# Minibinder substitutions against a Rhodococcus LytR C-terminal domain-containing protein

The target was the LytR C-terminal domain-containing protein from Rhodococcus, possibly just one domain of it.

Target sequence: STSSLTGLAPASAAPVRVFNNSEVAGLAAQTASLLEDDGFTISETGNYSDGLIATTSVFYGTGRGEQETAEAVAAALGVTAQPRFAGIADSSPGVIVIVTSQ

Starting minibinder: SDEERRERYRALEELLERLLERALEEGEGMEHAEFYLEQGLEIIRRAKRNPAGMSRRRFRLLIRSILKDVEGITPEEARELRERFLQ

The two are predicted to dock like this:
Amino acid sequence: STSSLTGLAPASAAPVRVFNNSEVAGLAAQTASLLEDDGFTISETGNYSDGLIATTSVFYGTGRGEQETAEAVAAALGVTAQPRFAGIADSSPGVIVIVTSQ
Amino acid sequence: SDEERRERYRALEELLERLLERALEEGEGMEHAEFYLEQGLEIIRRAKRNPAGMSRRRFRLLIRSILKDVEGITPEEARELRERFLQ
């Protein structure tokens, strides 16, 4: 359907980092694989240990292409993108995806 | 035991609501606390609706996350969190 096409990576996409904040082993790697199939570049996978997130969330910073990329990633995952807040302590550039199991 | 779990979840929800209200009143500098309190409230409200979806391990992790990540918790509130919910 047309909805899967709206999640494809834009031409100048920023890199995407995916972190697991769930009890499901391998969820970040699984999510990263799905995003790679849609054309996104995954620069890192790992675990998010800075607190518990209720819902899978996608964050963008101020770098070039980050908001556009985050919006495309969020569309691919069926969630919304939002700007990084001060509590996202990681200063590394790129789109941050924090995945939960529900 | 489900009723005991629901009662415990309500107690935690009430505490988190008080913490969030205080963080919102203080405002500046409390954005980190507000974010994680909002996340914790959503988590515990889901657990109230479906207690089977909340493991003991995940509940304890939630308490530890609050203690680690929420600024402005008083020593008495920290004791309450530990004694009431991690015991």
């Amino acid at each position: 359907s047309t909805s899967s096409l709206t999640g494809l990576a834009p031409a100048s996409a920023a890199p995407v980092r995916v972190f697991n904040n769930s009890e499901v082993a391998g969820l970040a790697a699984q999510t990263a694989s799905l995003l790679e199939d849609d054309g996104f570049t995954i620069s890192e996978t790992g675990n998010y240990s800075d607190g518990l997130i209720a819902t899978t969330s996608v964050f963008y910073g101020t770098g070039r292409g980050e908001q556009e990329t985050a919006e495309a990633v969020a569309a691919a995952l069926g969630v919304t993108a939002q700007p990084r807040f001060a509590g996202i302590a990681d200063s590394s550039p790129g789109v941050i995806v924090i995945v939960t199991s529900q | 035991s489900d009723e005991e779990r629901r009662e415990r979840y309500r107690a935690l929800e009430e505490l988190l609501e008080r913490l969030l209200e205080r963080a919102l009143e203080e405002g500046e500098g409390m954005e980190h606390a507000e974010f994680y309190l909002e996340q914790g409230l959503e988590i515990i409200r889901r657990a109230k609706r479906n207690p089977a979806g909340m493991s003991r391990r995940r509940f304890r992790l939630l308490i530890r996350s609050i203690l680690k990540d929420v600024e402005g918790i008083t020593p008495e509130e920290a004791r309450e969190l530990r004694e009431r919910f991690l015991q």

All structures and binding outcomes here are computational predictions, and none was measured experimentally.

1. F35M/R58F made the modelled interaction much weaker, and the starting design remained the working design. F35, on the binder's second helix, had rested against target I53 and F85, while R58, on the third helix, had only grazed target N21, E23, L52 and I53. Methionine took an aromatic ring away from a hydrophobic patch, and phenylalanine put one beside polar residues. Either could have been costly, but the variant could not be placed reliably on the target, so its contacts offered no explanation.

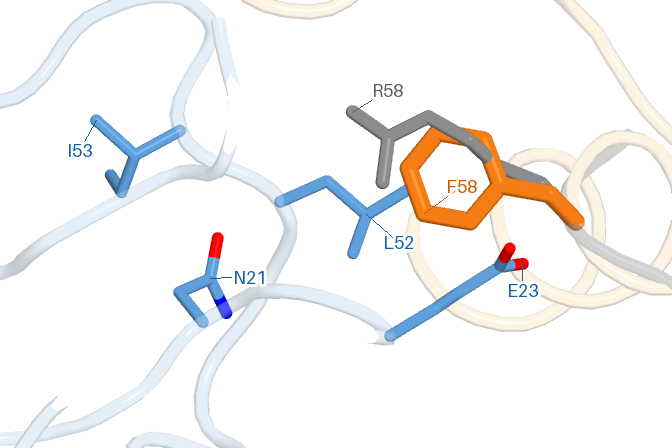
R58F laid onto the starting design's pose near target N21, E23, L52 and I53, with the old side chain in gray, the new one in orange and target residues in blue. Only one of the repeated predictions is pictured each time, with dashes for its possible hydrogen bonds; the discussion ignores those that don't recur across predictions.

2. D69Q strengthened the modelled interaction and became part of the working design. D69, on the third helix, had made only marginal contact with target D50 and G51. Q69 lay against D50 and hydrogen-bonded to its backbone. Glutamine is longer than aspartate and can donate a hydrogen bond, and it probably also relieved repulsion between neighboring negative charges. Elsewhere, binder H32 and S65 gained hydrogen bonds to the backbones of target G87 and L52, respectively, and binder R58 settled against L52 as L62 drew away from it.

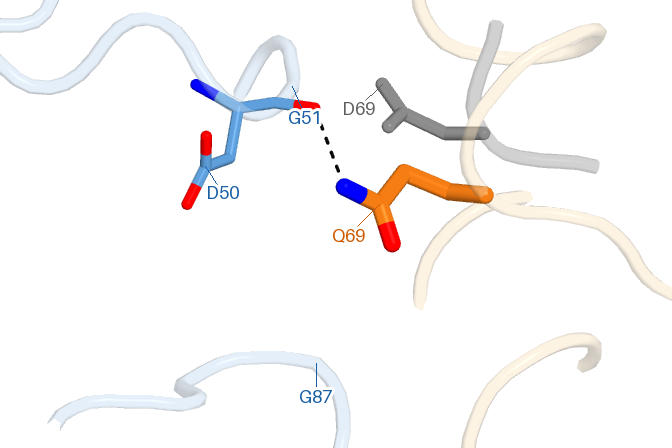
D69Q with target D50, G51 and G87.

3. F35W left the modelled interaction about as strong as before, and F35 was kept. Tryptophan preserved the packing on target I53 and F85 and extended it to F59, a strand residue. The patch apparently had room for a larger aromatic group, but the extra contact brought no clear benefit.

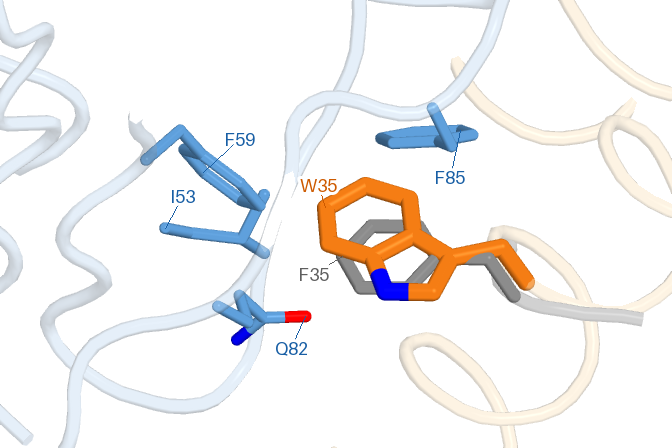
F35W with target I53, F59, Q82 and F85.

4. With L62I/S65W, the modelled interaction weakened sharply, and both substitutions were dropped. Both sites were on the third helix, where L62 had only brushed target L52, whereas S65 had sat against G51 and L52 and hydrogen-bonded to the L52 backbone. No dependable bound structure emerged for the variant. Tryptophan may have been too bulky for a site so close to the target's main chain, though its effect could not be separated from that of L62I.

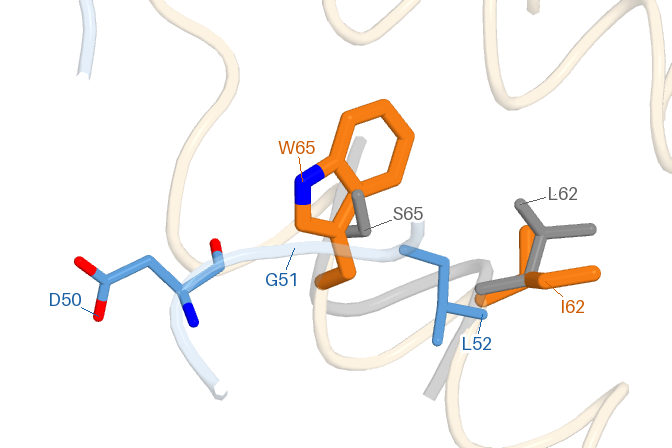
S65W and L62I with target D50, G51 and L52.

5. E7A made no appreciable difference to the modelled interaction and was not carried forward. Position 7 lay on the binder's first helix, and neither glutamate nor alanine there was in consistent contact with the target. Removing a charge away from the interface would be expected to matter little.

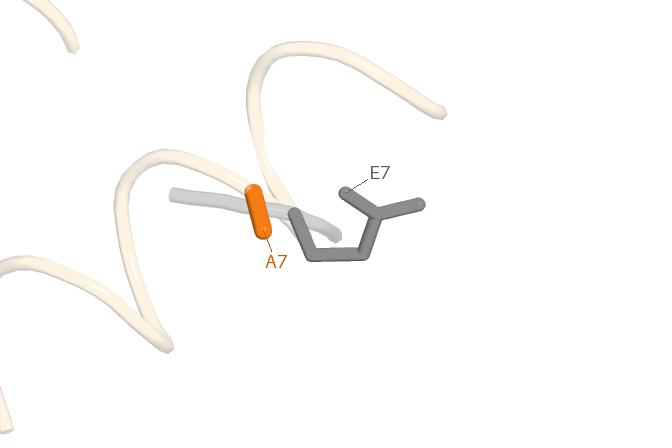
E7A, with no target residue close enough to be drawn.

6. After H32Q, the modelled interaction was essentially unchanged, so the working design kept H32. On the second helix, this histidine had leaned on target G87 and hydrogen-bonded to its backbone. Glutamine retained the hydrogen bond but lost the packing. This suggested that the ring was dispensable when another polar side chain could reach the same stretch of backbone.

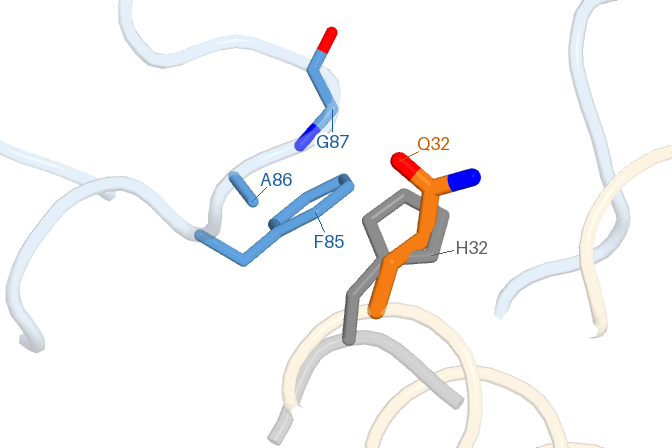
H32Q with target F85, A86 and G87.

7. Y36F gave a stronger modelled interaction and joined D69Q in the working design. Y36, on the second helix, had hydrogen-bonded to target Y48 and packed against G51 and F85. Without the hydroxyl, F36 gave up that bond but packed against Y48 and I88 as well as G51 and F85. Binder H32 also came to rest on target F85. A polar group is costly to bury, so the plain ring probably suited these largely hydrophobic surroundings better, even at the price of a hydrogen bond.

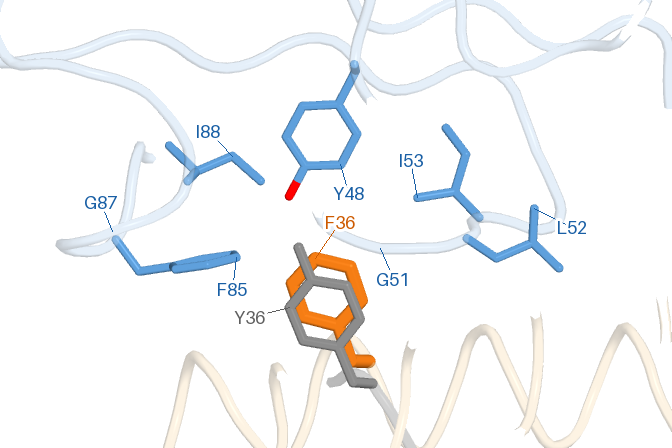
Y36F with target Y48, G51, L52, I53, F85, G87 and I88.

8. L61R neither strengthened nor weakened the modelled interaction noticeably, and the working design stayed as it was. L61, on the third helix, had scarcely reached target L52. The longer arginine lay along L52 and hydrogen-bonded to the backbone of target N21, while binder R57 added packing against target E23. The cost of ordering a flexible, charged side chain may have offset these new contacts.

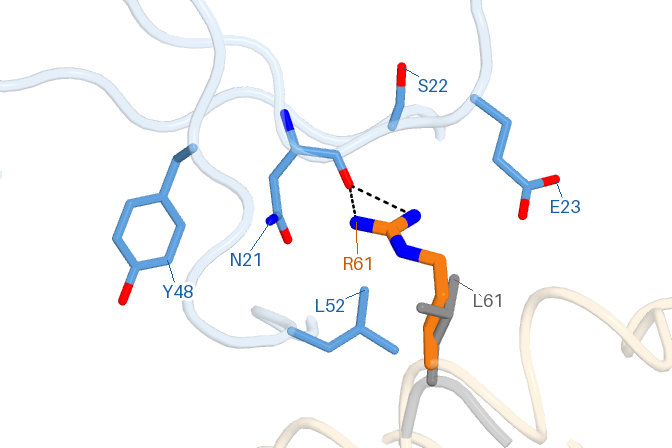
L61R with target N21, S22, E23, Y48 and L52.

9. E31R/L62V weakened the modelled interaction and was set aside. E31, on the second helix, had grazed target F85, and R31 had no lasting contact with the target. V62, like the leucine before it, stayed at the fringe of target L52. The clearer changes were elsewhere: binder H32 lost its packing on target F85 and Q39 lost its packing on I53, although R57 gained packing on E23. The second helix may have seated less well, but neither substitution could be singled out as the cause.

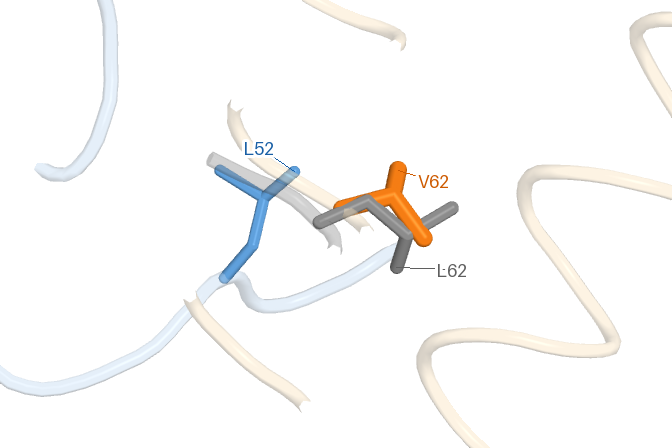
L62V with target L52.

10. L62I, this time alone, produced a weaker modelled interaction, and L62 was retained. Leucine and isoleucine both made only slight contact with target L52, so the contacts did not explain the result. Isoleucine, like the valine in design 9, branches close to the backbone and is less favorable in a helix than leucine. Position 62 may therefore have mattered mainly for the shape or stability of the binder itself.

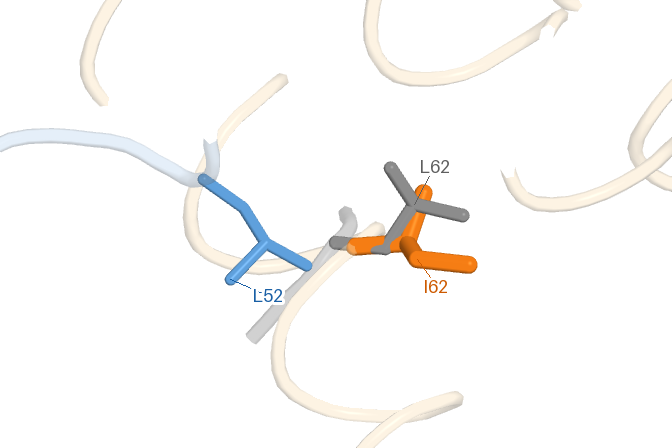
L62I with target L52.

11. The modelled interaction lost strength with F36H, which was not adopted. Histidine restored a hydrogen bond to target Y48 and still packed on Y48 and G51, but it lost the contacts F36 had made with F85 and I88. Binder K68 lost its packing and salt bridge with target D50, and S65 lost its packing on L52. Binder H32 gained packing and a hydrogen bond with D50, and E31 gained packing on F85, evidently without compensating. As with tyrosine, bonding to Y48 seemed to be worth less than a nonpolar ring's fit.

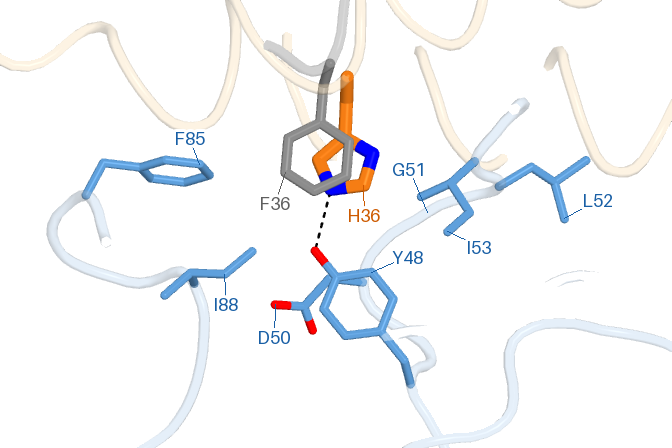
F36H with target Y48, D50, G51, L52, I53, F85 and I88.

12. F36L/L61K left the modelled interaction far weaker, and neither substitution was kept. Where F36 had packed against target Y48, G51, F85 and I88, L36 merely skimmed Y48, D50, G51 and L52. K61 packed on target L52, which L61 had hardly reached, but binder R58 and S65 both lost their packing there, and S65 also lost its backbone hydrogen bond. Leucine may have been too small to replace the ring. That would fit the tolerance of another long, basic residue at 61 in design 8, although neither substitution was tested alone.

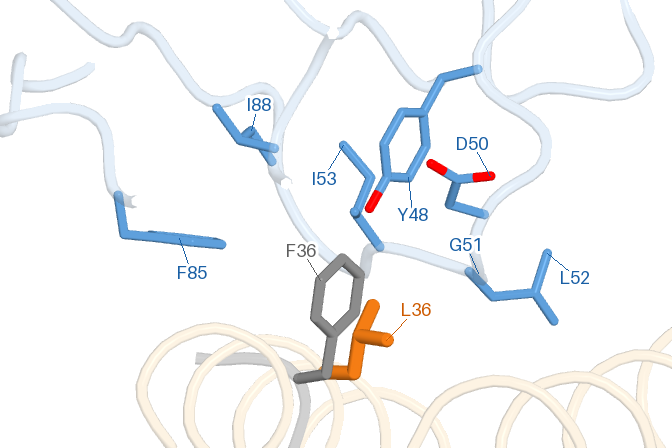
F36L with target Y48, D50, G51, L52, I53, F85 and I88.

13. Q39I/R57N caused a large weakening of the modelled interaction and was discarded. Q39, on the second helix, had packed on target I53 and hydrogen-bonded to the backbones of A54 and T55. R57, on the third, had formed a salt bridge with target E23. Isoleucine has no side-chain group for hydrogen bonding, and asparagine is short and uncharged, so both roles were presumably lost. The variant's position on the target was too uncertain to show which loss mattered more.

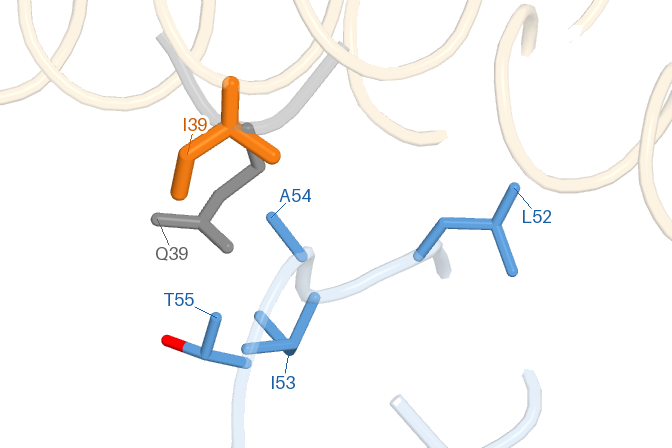
Q39I with target L52, I53, A54 and T55.

14. Under R46Y/K68Y the modelled interaction became weaker, and the working design kept both basic residues. R46, on the second helix, had packed on target A54 and hydrogen-bonded to its backbone and to T55, whereas Y46 made no persistent contact. On the third helix, Y68 still packed on target D50 but could not reproduce K68's salt bridge. Rigid, neutral rings appeared to be poor replacements for flexible, charged side chains at these polar sites, though the share due to each was unresolved.

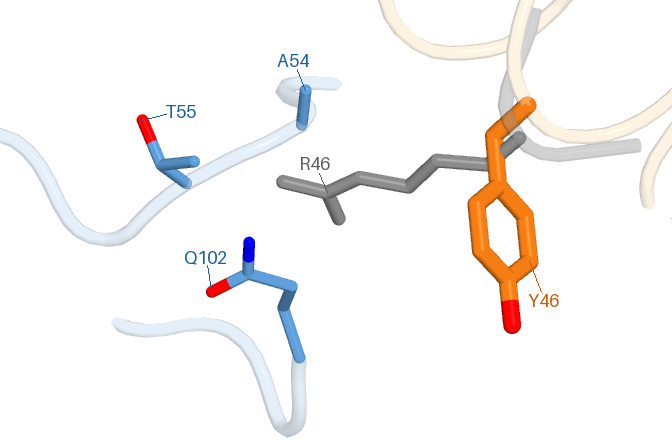
R46Y with target A54, T55 and Q102.

15. E31N held the modelled interaction at about the same strength and was not taken up. Glutamate's faint contact with target F85 disappeared, and asparagine found no regular partner. The negative charge at this peripheral position thus seemed to contribute little.

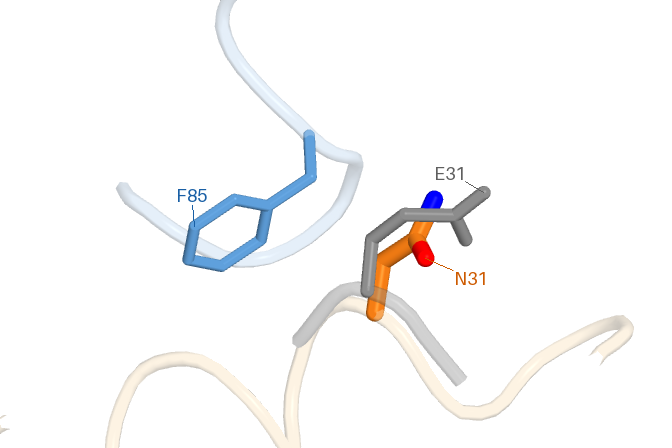
E31N with target F85.

16. H32N/L61R made the modelled interaction stronger, and both substitutions entered the working design. H32 had packed on target F85 and G87 and hydrogen-bonded to the backbone of A86. The smaller N32 shed that packing and bonded to the G87 backbone instead. As in design 8, R61 improved on leucine's glancing contact with target L52 and hydrogen-bonded to the N21 backbone, but it now also formed a salt bridge with target E23. L61R alone had changed little, so the gain appeared to require H32N. Because H32N was never tried alone, it may have helped independently or only in combination.

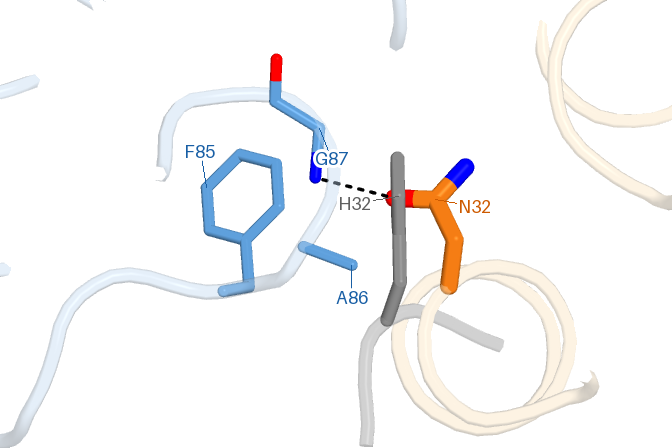
H32N with target F85, A86 and G87.

Design 16 was the best overall. It carried H32N/Y36F/L61R/D69Q, and its modelled interaction was much stronger than that of the starting design, with a confidently predicted interface.

Final minibinder: SDEERRERYRALEELLERLLERALEEGEGMENAEFFLEQGLEIIRRAKRNPAGMSRRRFRRLIRSILKQVEGITPEEARELRERFLQ

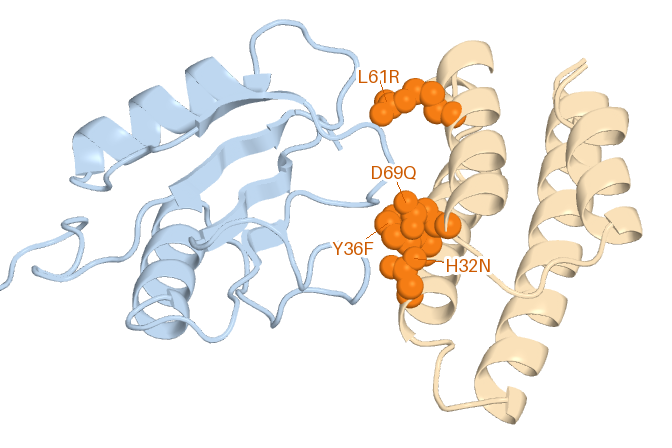
The whole final complex, with the target in pale blue, the binder in pale orange and the side chains that differ from the start as orange spheres.

For this target, the predictions favored a binder whose second and third helices met the loop from D50 to T55, with aromatic rings covering the adjacent hydrophobic patch. Phenylalanine or tryptophan suited binder position 35, against target I53, F59 and F85. At 36, phenylalanine was preferred over tyrosine and histidine, and a design with leucine there fared poorly. Binder E42 and I43 extended the packing to target A54, with I43 and R58 also resting on L52, although 42 and 43 were never varied.

Around that core, the predictions favored polar side chains that reached the target's exposed backbone: N32 to G87, Q39 and R46 to A54, the small S65 to L52, and Q69 to D50. Positive charges suited the target's acidic residues, with K68 facing D50 and, in the presence of N32, R61 facing E23. Positions 7 and 31 offered no gain in the variants tried.

The predictions argued against aspartate at 69, beside target D50, and against branching near the backbone at 62, where leucine did best. On the less certain evidence of paired substitutions, they also discouraged bulk at 65, tyrosine at 46 and 68, and giving up the polar groups of Q39 and R57. Added contacts did not always strengthen the modelled interaction, and the favored designs kept both the aromatic packing and the backbone hydrogen bonds around it.